Side-chain changes in a minibinder for a bacterial GIY-YIG domain protein

The starting design is a 71-residue minibinder that lays a strand alongside a strand of its target, a bacterial GIY-YIG domain-containing protein, and rests a helix against the target's helices.

Target sequence: MWYVYILRSARDKKLYIGSTDDISRRLTQHNSGEIEATKNRIPLILEAYLAVKNEARAIELEQYFKTGSGSAILNKRIL

Starting binder sequence: QPPPRYVEVRDPEGDEIILVRGGGRPPTPAEEARALRALDDDDPEVRRLRRLAREIAAALARRRARRRARQ

This is the structural model for those sequences.
Amino acid sequence: MWYVYILRSARDKKLYIGSTDDISRRLTQHNSGEIEATKNRIPLILEAYLAVKNEARAIELEQYFKTGSGSAILNKRIL
Amino acid sequence: QPPPRYVEVRDPEGDEIILVRGGGRPPTPAEEARALRALDDDDPEVRRLRRLAREIAAALARRRARRRARQ
Repeated sequence: MWYVYILRSARDKKLYIGSTDDISRRLTQHNSGEIEATKNRIPLILEAYLAVKNEARAIELEQYFKTGSGSAILNKRIL
Repeated sequence: QPPPRYVEVRDPEGDEIILVRGGGRPPTPAEEARALRALDDDDPEVRRLRRLAREIAAALARRRARRRARQ
């Protein structure tokens, strides 16, 4: 099972969208400062995730949420 | 904090999407399974989230179809 996860930065209030097969481990990595993309934005709070069957579907879903249409769905109807 | 919301949708190709909102931490596999078994299909919020998950699955299927057409 793979996941697309949505984090909110407590510092800048903006979202971070990523994918993983282990949300708990990945969230710990983010908030320990191990991840370059987010190290200056911690703490990050998990606001939602979507579970999908495999990595390919998670990548598709992550890419979709980064489009205008997907972003609108995420911000207006999920969060 | 609002309580976690869980929905499951299968599209015609057998893809499953489970949407979880809230909580601040991911549930354990046991917590997730219990929550999915406890879903109330008559709850308006569960129905809303199922429709949303179906819309997302359909959008992903259209995106896959467009990529195949460009190849």

Binder Ile18, Val20 and Gly22 form backbone hydrogen bonds with target Ala51, Tyr49 and Glu47. On the binder's second helix, Leu52, Ile56 and Leu60 cover a largely nonpolar target surface that includes Leu61, Tyr64, Ile73 and Ile78. Salt bridges reach target Lys53, Arg57, Glu60 and Arg77.

All structures here come from models, and all effects on binding are predicted from them rather than measured. Mutations are always in the binder, and each mutant is compared with the parent, the best design up to that point.

1. What happens with Ile18 to Glu and Ala59 to Gly? Predicted affinity decreases sharply, and the mutant has no reliable placement on the target. In the parent, Ile18 lies against target Ala51 and Ala59 against target Tyr64. Glutamate brings charge to a nonpolar contact, while glycine removes a methyl group and tends to loosen helices. Either could be responsible.

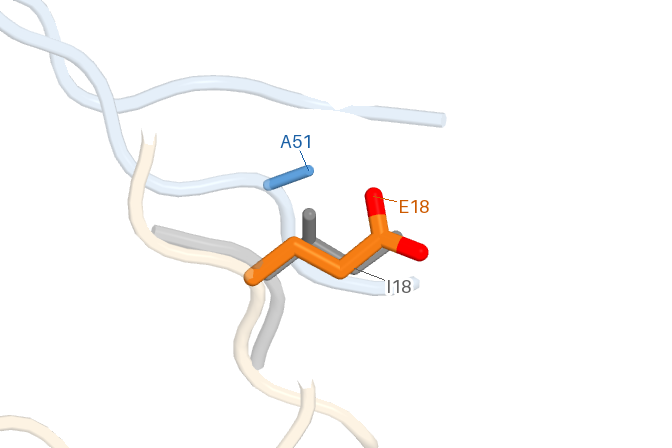
Ile18 to Glu beside target Ala51, with the old side chain gray, the new one orange and target residues blue. Here and below, any dashes link polar atoms that lie close in one sampled model; only those that persist from model to model count as bonds in the text.

2. How do Ile17 to Leu and Gly24 to Lys affect binding? The pair is predicted to be neutral. Leucine, similar in size and character to isoleucine, keeps the contact with target Leu50. Loop position 24 only grazes target Leu46 before and after, so the lysine probably has little to interact with.

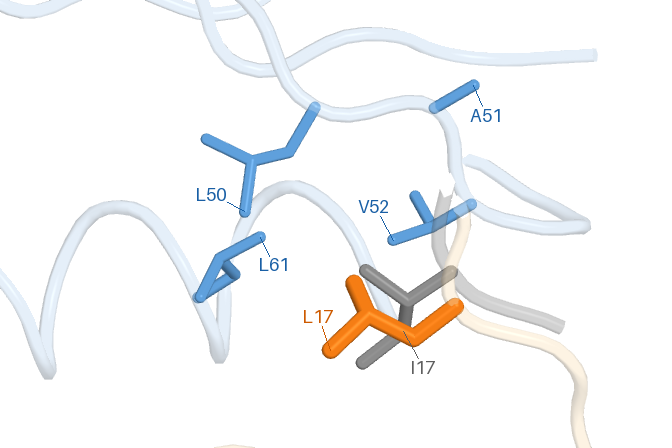
Ile17 to Leu near target Leu50, Ala51, Val52 and Leu61.

3. What follows from Asp15 to Trp and Arg21 to Trp? Predicted affinity hardly moves. Trp15 gives up the salt bridges to target Lys53 and Arg57. Position 21 trades a hydrogen bond to the backbone of target Ile78 for contact with target Tyr49. The binder also loses backbone pairing at Ile18 and Val20, and Leu19 leaves target Leu50. The contacts do not explain why these losses cost so little.

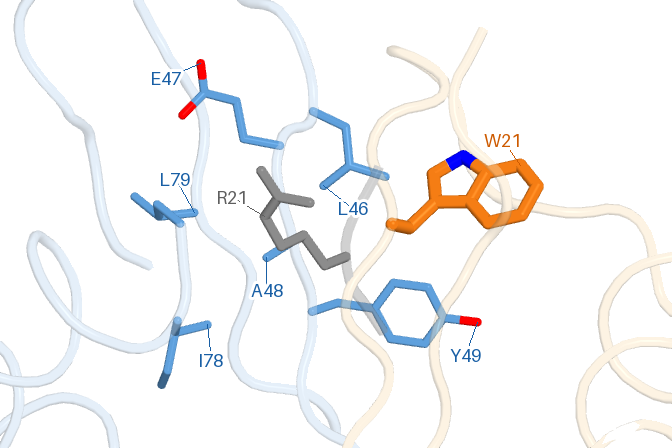
Arg21 to Trp near target Tyr49, Ile78 and Leu79.

4. What do Gly24 to Phe and Pro27 to Leu do? Binding is computed to be about the same. Phe24 reaches target Ile45, while position 27 exchanges the proline ring's contact with target Tyr49 for a backbone hydrogen bond to that residue. The loop seems able to accommodate larger side chains, without a net gain.

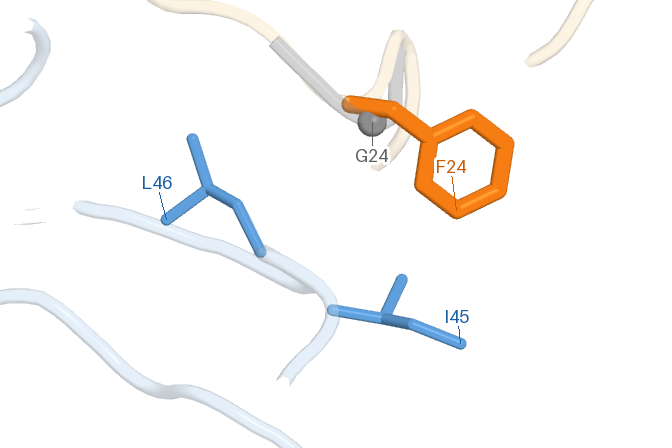
Gly24 to Phe beside target Ile45 and Leu46.

5. How does a mutant with Arg25 to Met, Leu60 to Ile and Arg63 to Tyr fare? It is predicted to weaken binding. Position 25 stays peripheral, and Tyr63 keeps target Tyr64 while adding target Gln63 and Thr67. However, Ile60 holds target Leu61 and Tyr64 but drops target Glu60, and binder Arg64 and Arg67 no longer lie snugly against target Arg57 and Glu60, respectively. A poorer fit along this end of the helix may outweigh the tyrosine's new contacts.

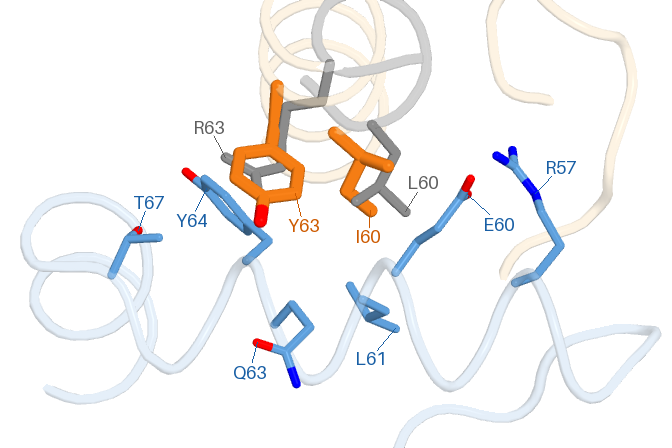
Leu60 to Ile and Arg63 to Tyr near target Glu60, Leu61, Gln63, Tyr64 and Thr67.

6. What comes of Gly24 to Phe with Leu52 to Gln? The combination is computed to be highly unfavorable, and its position on the target becomes uncertain. Since mutant 4 tolerates Phe24, suspicion falls on Gln52. The parent's leucine nestles among target Ile73, Arg77 and Ile78, where a polar amide would probably shed water without finding good hydrogen-bond partners.

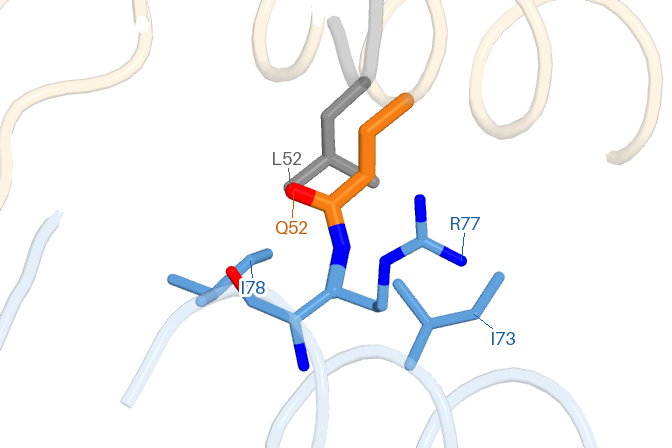
Leu52 to Gln near target Ile73, Arg77 and Ile78.

7. What is the effect of Asp15 to Met, Pro26 to His and Arg48 to Lys? Together they are predicted to be neutral. Met15 replaces salt bridges with packing against target Val52 and Arg57. His26 retains target Ile23 and adds target Tyr49, but leaves target Ser24 and Leu46. Lys48 loses the hydrogen bond to the backbone of target Arg77. As in mutant 3, the charge at binder position 15 appears dispensable.

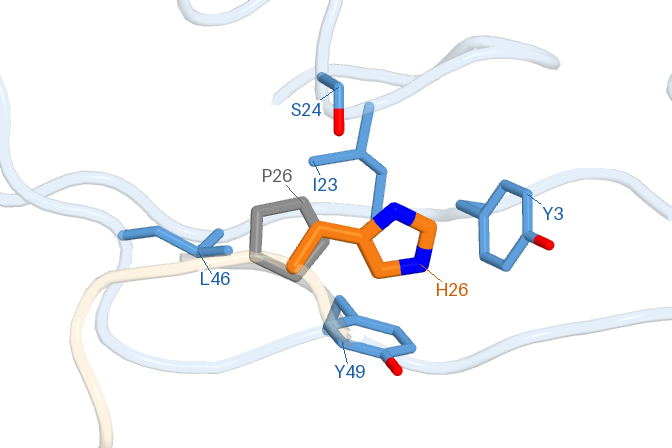
Pro26 to His near target Ile23, Ser24, Leu46 and Tyr49.

8. How does binding respond to Leu60 to Asn and Arg64 to His? Predicted affinity falls steeply, with no dependable bound arrangement. Asparagine puts a polar group where leucine meets target Leu61 and Tyr64. Histidine is shorter than arginine and usually uncharged, making it a poor substitute in the salt bridge to target Glu60. Both changes could contribute.

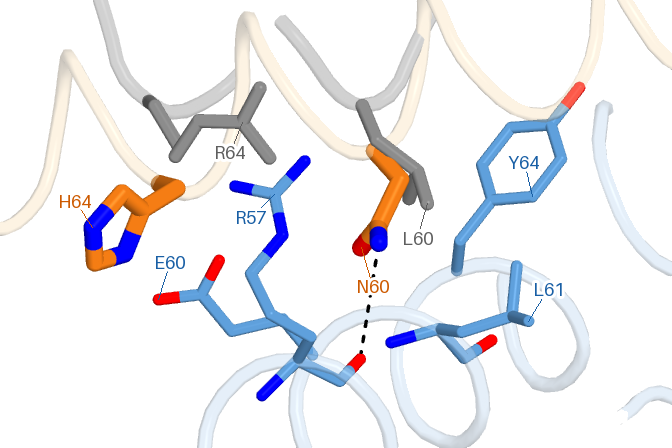
Leu60 to Asn and Arg64 to His near target Arg57, Glu60, Leu61 and Tyr64.

9. What about Arg64 to His with Arg67 to Val? This is predicted to diminish binding. Both salt bridges to target Glu60 disappear: His64 offers a hydrogen bond instead, and Val67 makes no lasting contact. Binder Asp11 gains a salt bridge to target Arg57, but packing loosens at binder Ile17, Ile18 and Leu60. Target Glu60 seems to prefer positive partners. The milder outcome also suggests that Asn60 contributes to the larger loss in mutant 8.

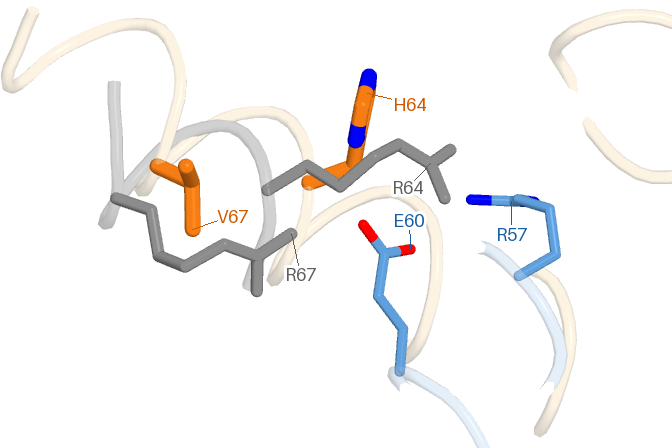
Arg64 to His and Arg67 to Val near target Arg57 and Glu60.

10. What do Arg48 to Glu, Glu55 to Trp and Ala59 to Tyr produce? Predicted affinity decreases. Glu48 forms a salt bridge with target Arg77, but position 55 surrenders its own, and Trp55 and Tyr59 both lean on target Tyr64. Binder Ile56 loses target Ile73, and binder Ile17 and Ile18 lose side-chain contacts. The bulky rings may disturb how the helix sits, though no single mutation can be blamed.

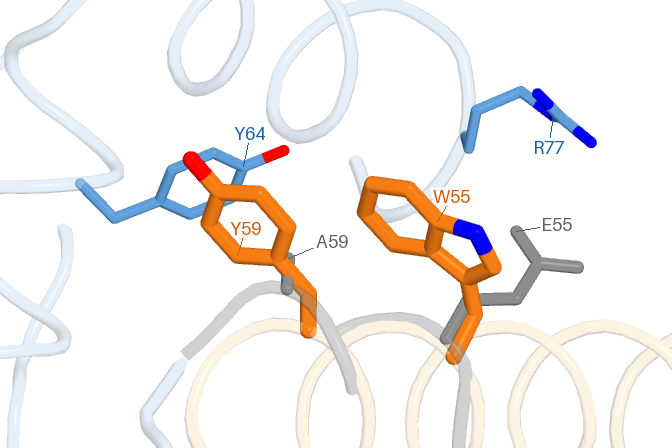
Glu55 to Trp and Ala59 to Tyr near target Tyr64 and Arg77.

11. What results from Leu19 to Met and Ala59 to Glu? The pair is predicted to strengthen binding, and this mutant becomes the parent. Met19 keeps target Leu50 and Ile78, Glu59 keeps target Tyr64, and binder Ile18 loses side-chain contact with target Ala51. Flexible methionine may fit its nonpolar neighbors better, or glutamate may cover more of the tyrosine ring, but the contacts alone do not explain the gain.

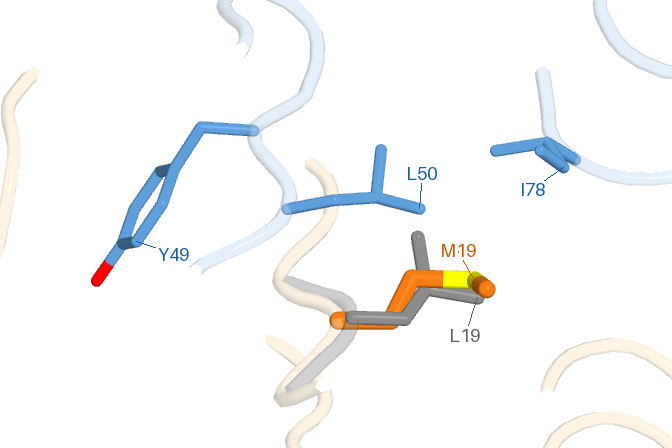
Leu19 to Met beside target Tyr49, Leu50 and Ile78.

12. How do Leu49 to Ile and Leu60 to Ala compare with this parent? They are predicted to be strongly deleterious, leaving no well-defined complex. Binder Leu49 only brushes target Arg77, whereas binder Leu60 sits against target Leu61 and Tyr64. Shrinking the latter to a methyl group is the likelier cause, although isoleucine at 49 could also unsettle the helix.

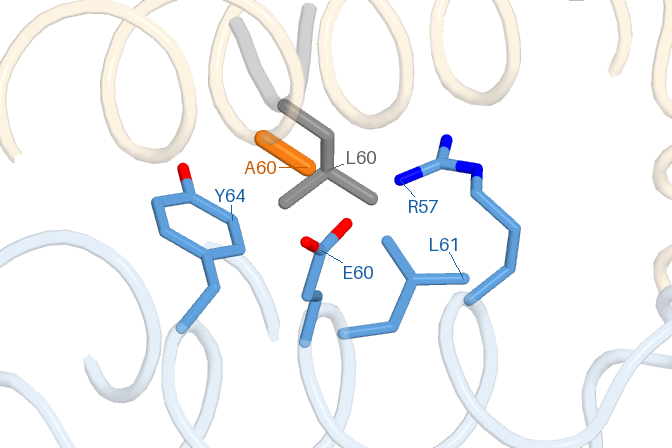
Leu60 to Ala near target Arg57, Glu60, Leu61 and Tyr64.

13. What happens with Arg10 to Thr, Leu52 to Val and Leu60 to Val? Predicted affinity increases, and all three mutations carry forward. Position 10 makes no persistent target contact either way. Val52 keeps target Arg77 and Ile78, while Val60 keeps target Tyr64 but releases target Leu61. Binder Ile17 now reaches target Val52, and binder Arg63 hydrogen-bonds to target Ser69. Slightly smaller nonpolar side chains may let the binder settle closer, though their separate effects are unknown.

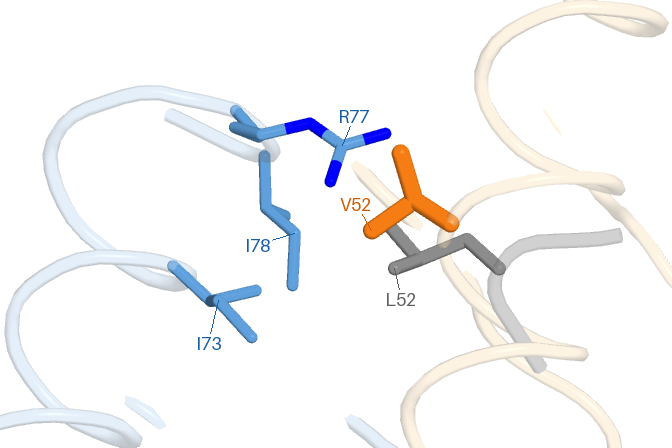
Leu52 to Val near target Ile73, Arg77 and Ile78.

14. What is the outcome of Gly23 to Asn with Val52 to Leu? It is predicted to weaken binding greatly. Position 23 stays clear of the target, and the restored Leu52 touches target Arg77 but loses target Ile78. Binder Gly24 gains a backbone hydrogen bond to target Leu46, while binder Ile17 loses target Val52. Leucine works in earlier parents but may fit this one less well, or replacing glycine may reshape the loop.

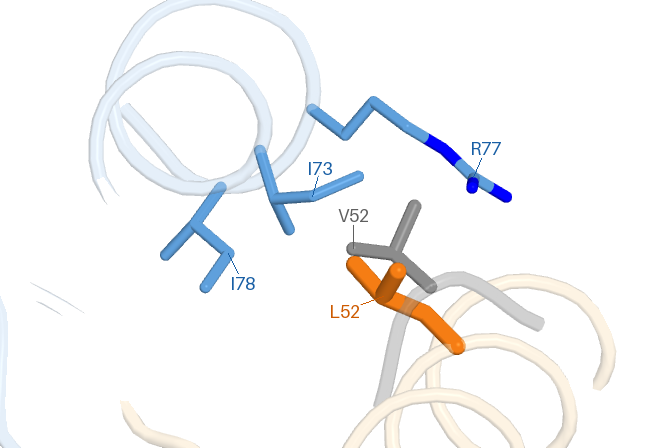
Val52 to Leu near target Ile73, Arg77 and Ile78.

15. What do Thr28 to Asp and Arg48 to Glu bring? They are predicted to boost binding, and both join the parent. Asp28 only skims target Tyr49. Glu48 replaces a hydrogen bond to the backbone of target Arg77 with a salt bridge to its side chain. Binder Pro27 gains target Tyr3 and Ile23, while binder Pro26 leaves target Ile23 and Leu46. Charge pairing plausibly helps. The same bridge appears in mutant 10, but there it comes with bulky rings and without Glu55.

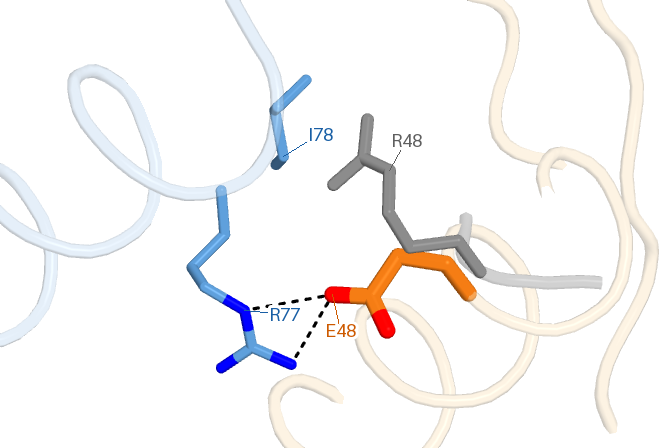
Arg48 to Glu beside target Arg77 and Ile78.

16. How do Ile17 to Phe and Glu48 to Arg turn out? The change is computed to be very unfavorable, so the parent stays. Phe17 touches target Leu50 and Val52 just as isoleucine does. Arg48 returns to the backbone hydrogen bond, giving up the salt bridge and placing a positive charge near target Arg77. This fits a preference for glutamate, though the larger ring at 17 may share the blame.

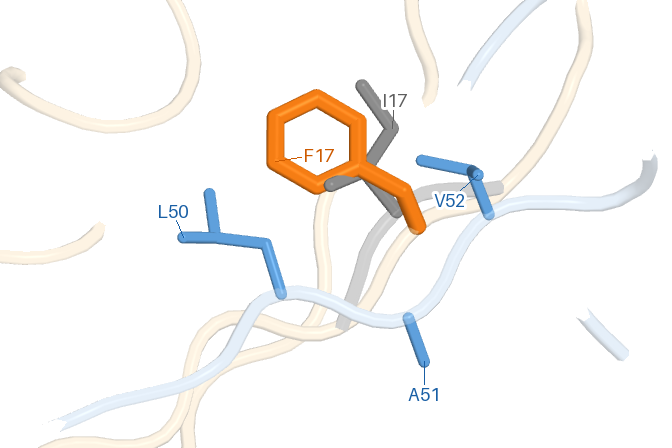
Ile17 to Phe beside target Leu50, Ala51 and Val52.

The best design overall is mutant 15, predicted to bind far more strongly than the start. It carries Arg10 to Thr, Leu19 to Met, Thr28 to Asp, Arg48 to Glu, Leu52 to Val, Ala59 to Glu and Leu60 to Val.

Final binder sequence: QPPPRYVEVTDPEGDEIIMVRGGGRPPDPAEEARALRALDDDDPEVRELRRVAREIAAEVARRRARRRARQ

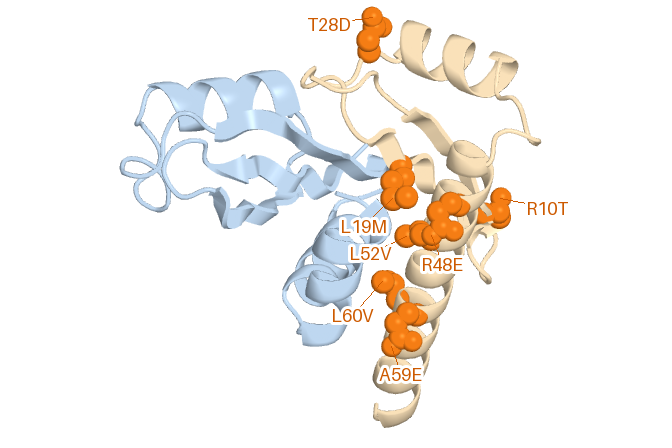
The whole final complex, with the target pale blue, the binder pale orange and side chains that differ from the start as orange spheres.

For this target, the predictions favor a binder strand paired with target Glu47, Tyr49 and Ala51, carrying Ile17 and Met19 against target Leu50, Val52 and Ile78. On the helix they favor medium-sized nonpolar side chains: binder Val52 against target Ile78, Ile56 against target Tyr64, Phe65 and Ile73, and Val60 against target Tyr64. Around this core they favor complementary charges, with binder Glu48 and Glu55 facing target Arg77, and binder Arg64 and Arg67 facing target Glu60. Binder positions 15, 21, 24, 26 and 27 appear more forgiving.

The predictions argue against polar residues at binder 52 or 60, alanine at 60, large rings at 55 and 59 together, and removing the positive partners of target Glu60. Glutamate at 18, glycine at 59 and phenylalanine at 17 also call for caution. Because every mutant combines mutations, these preferences remain inferences.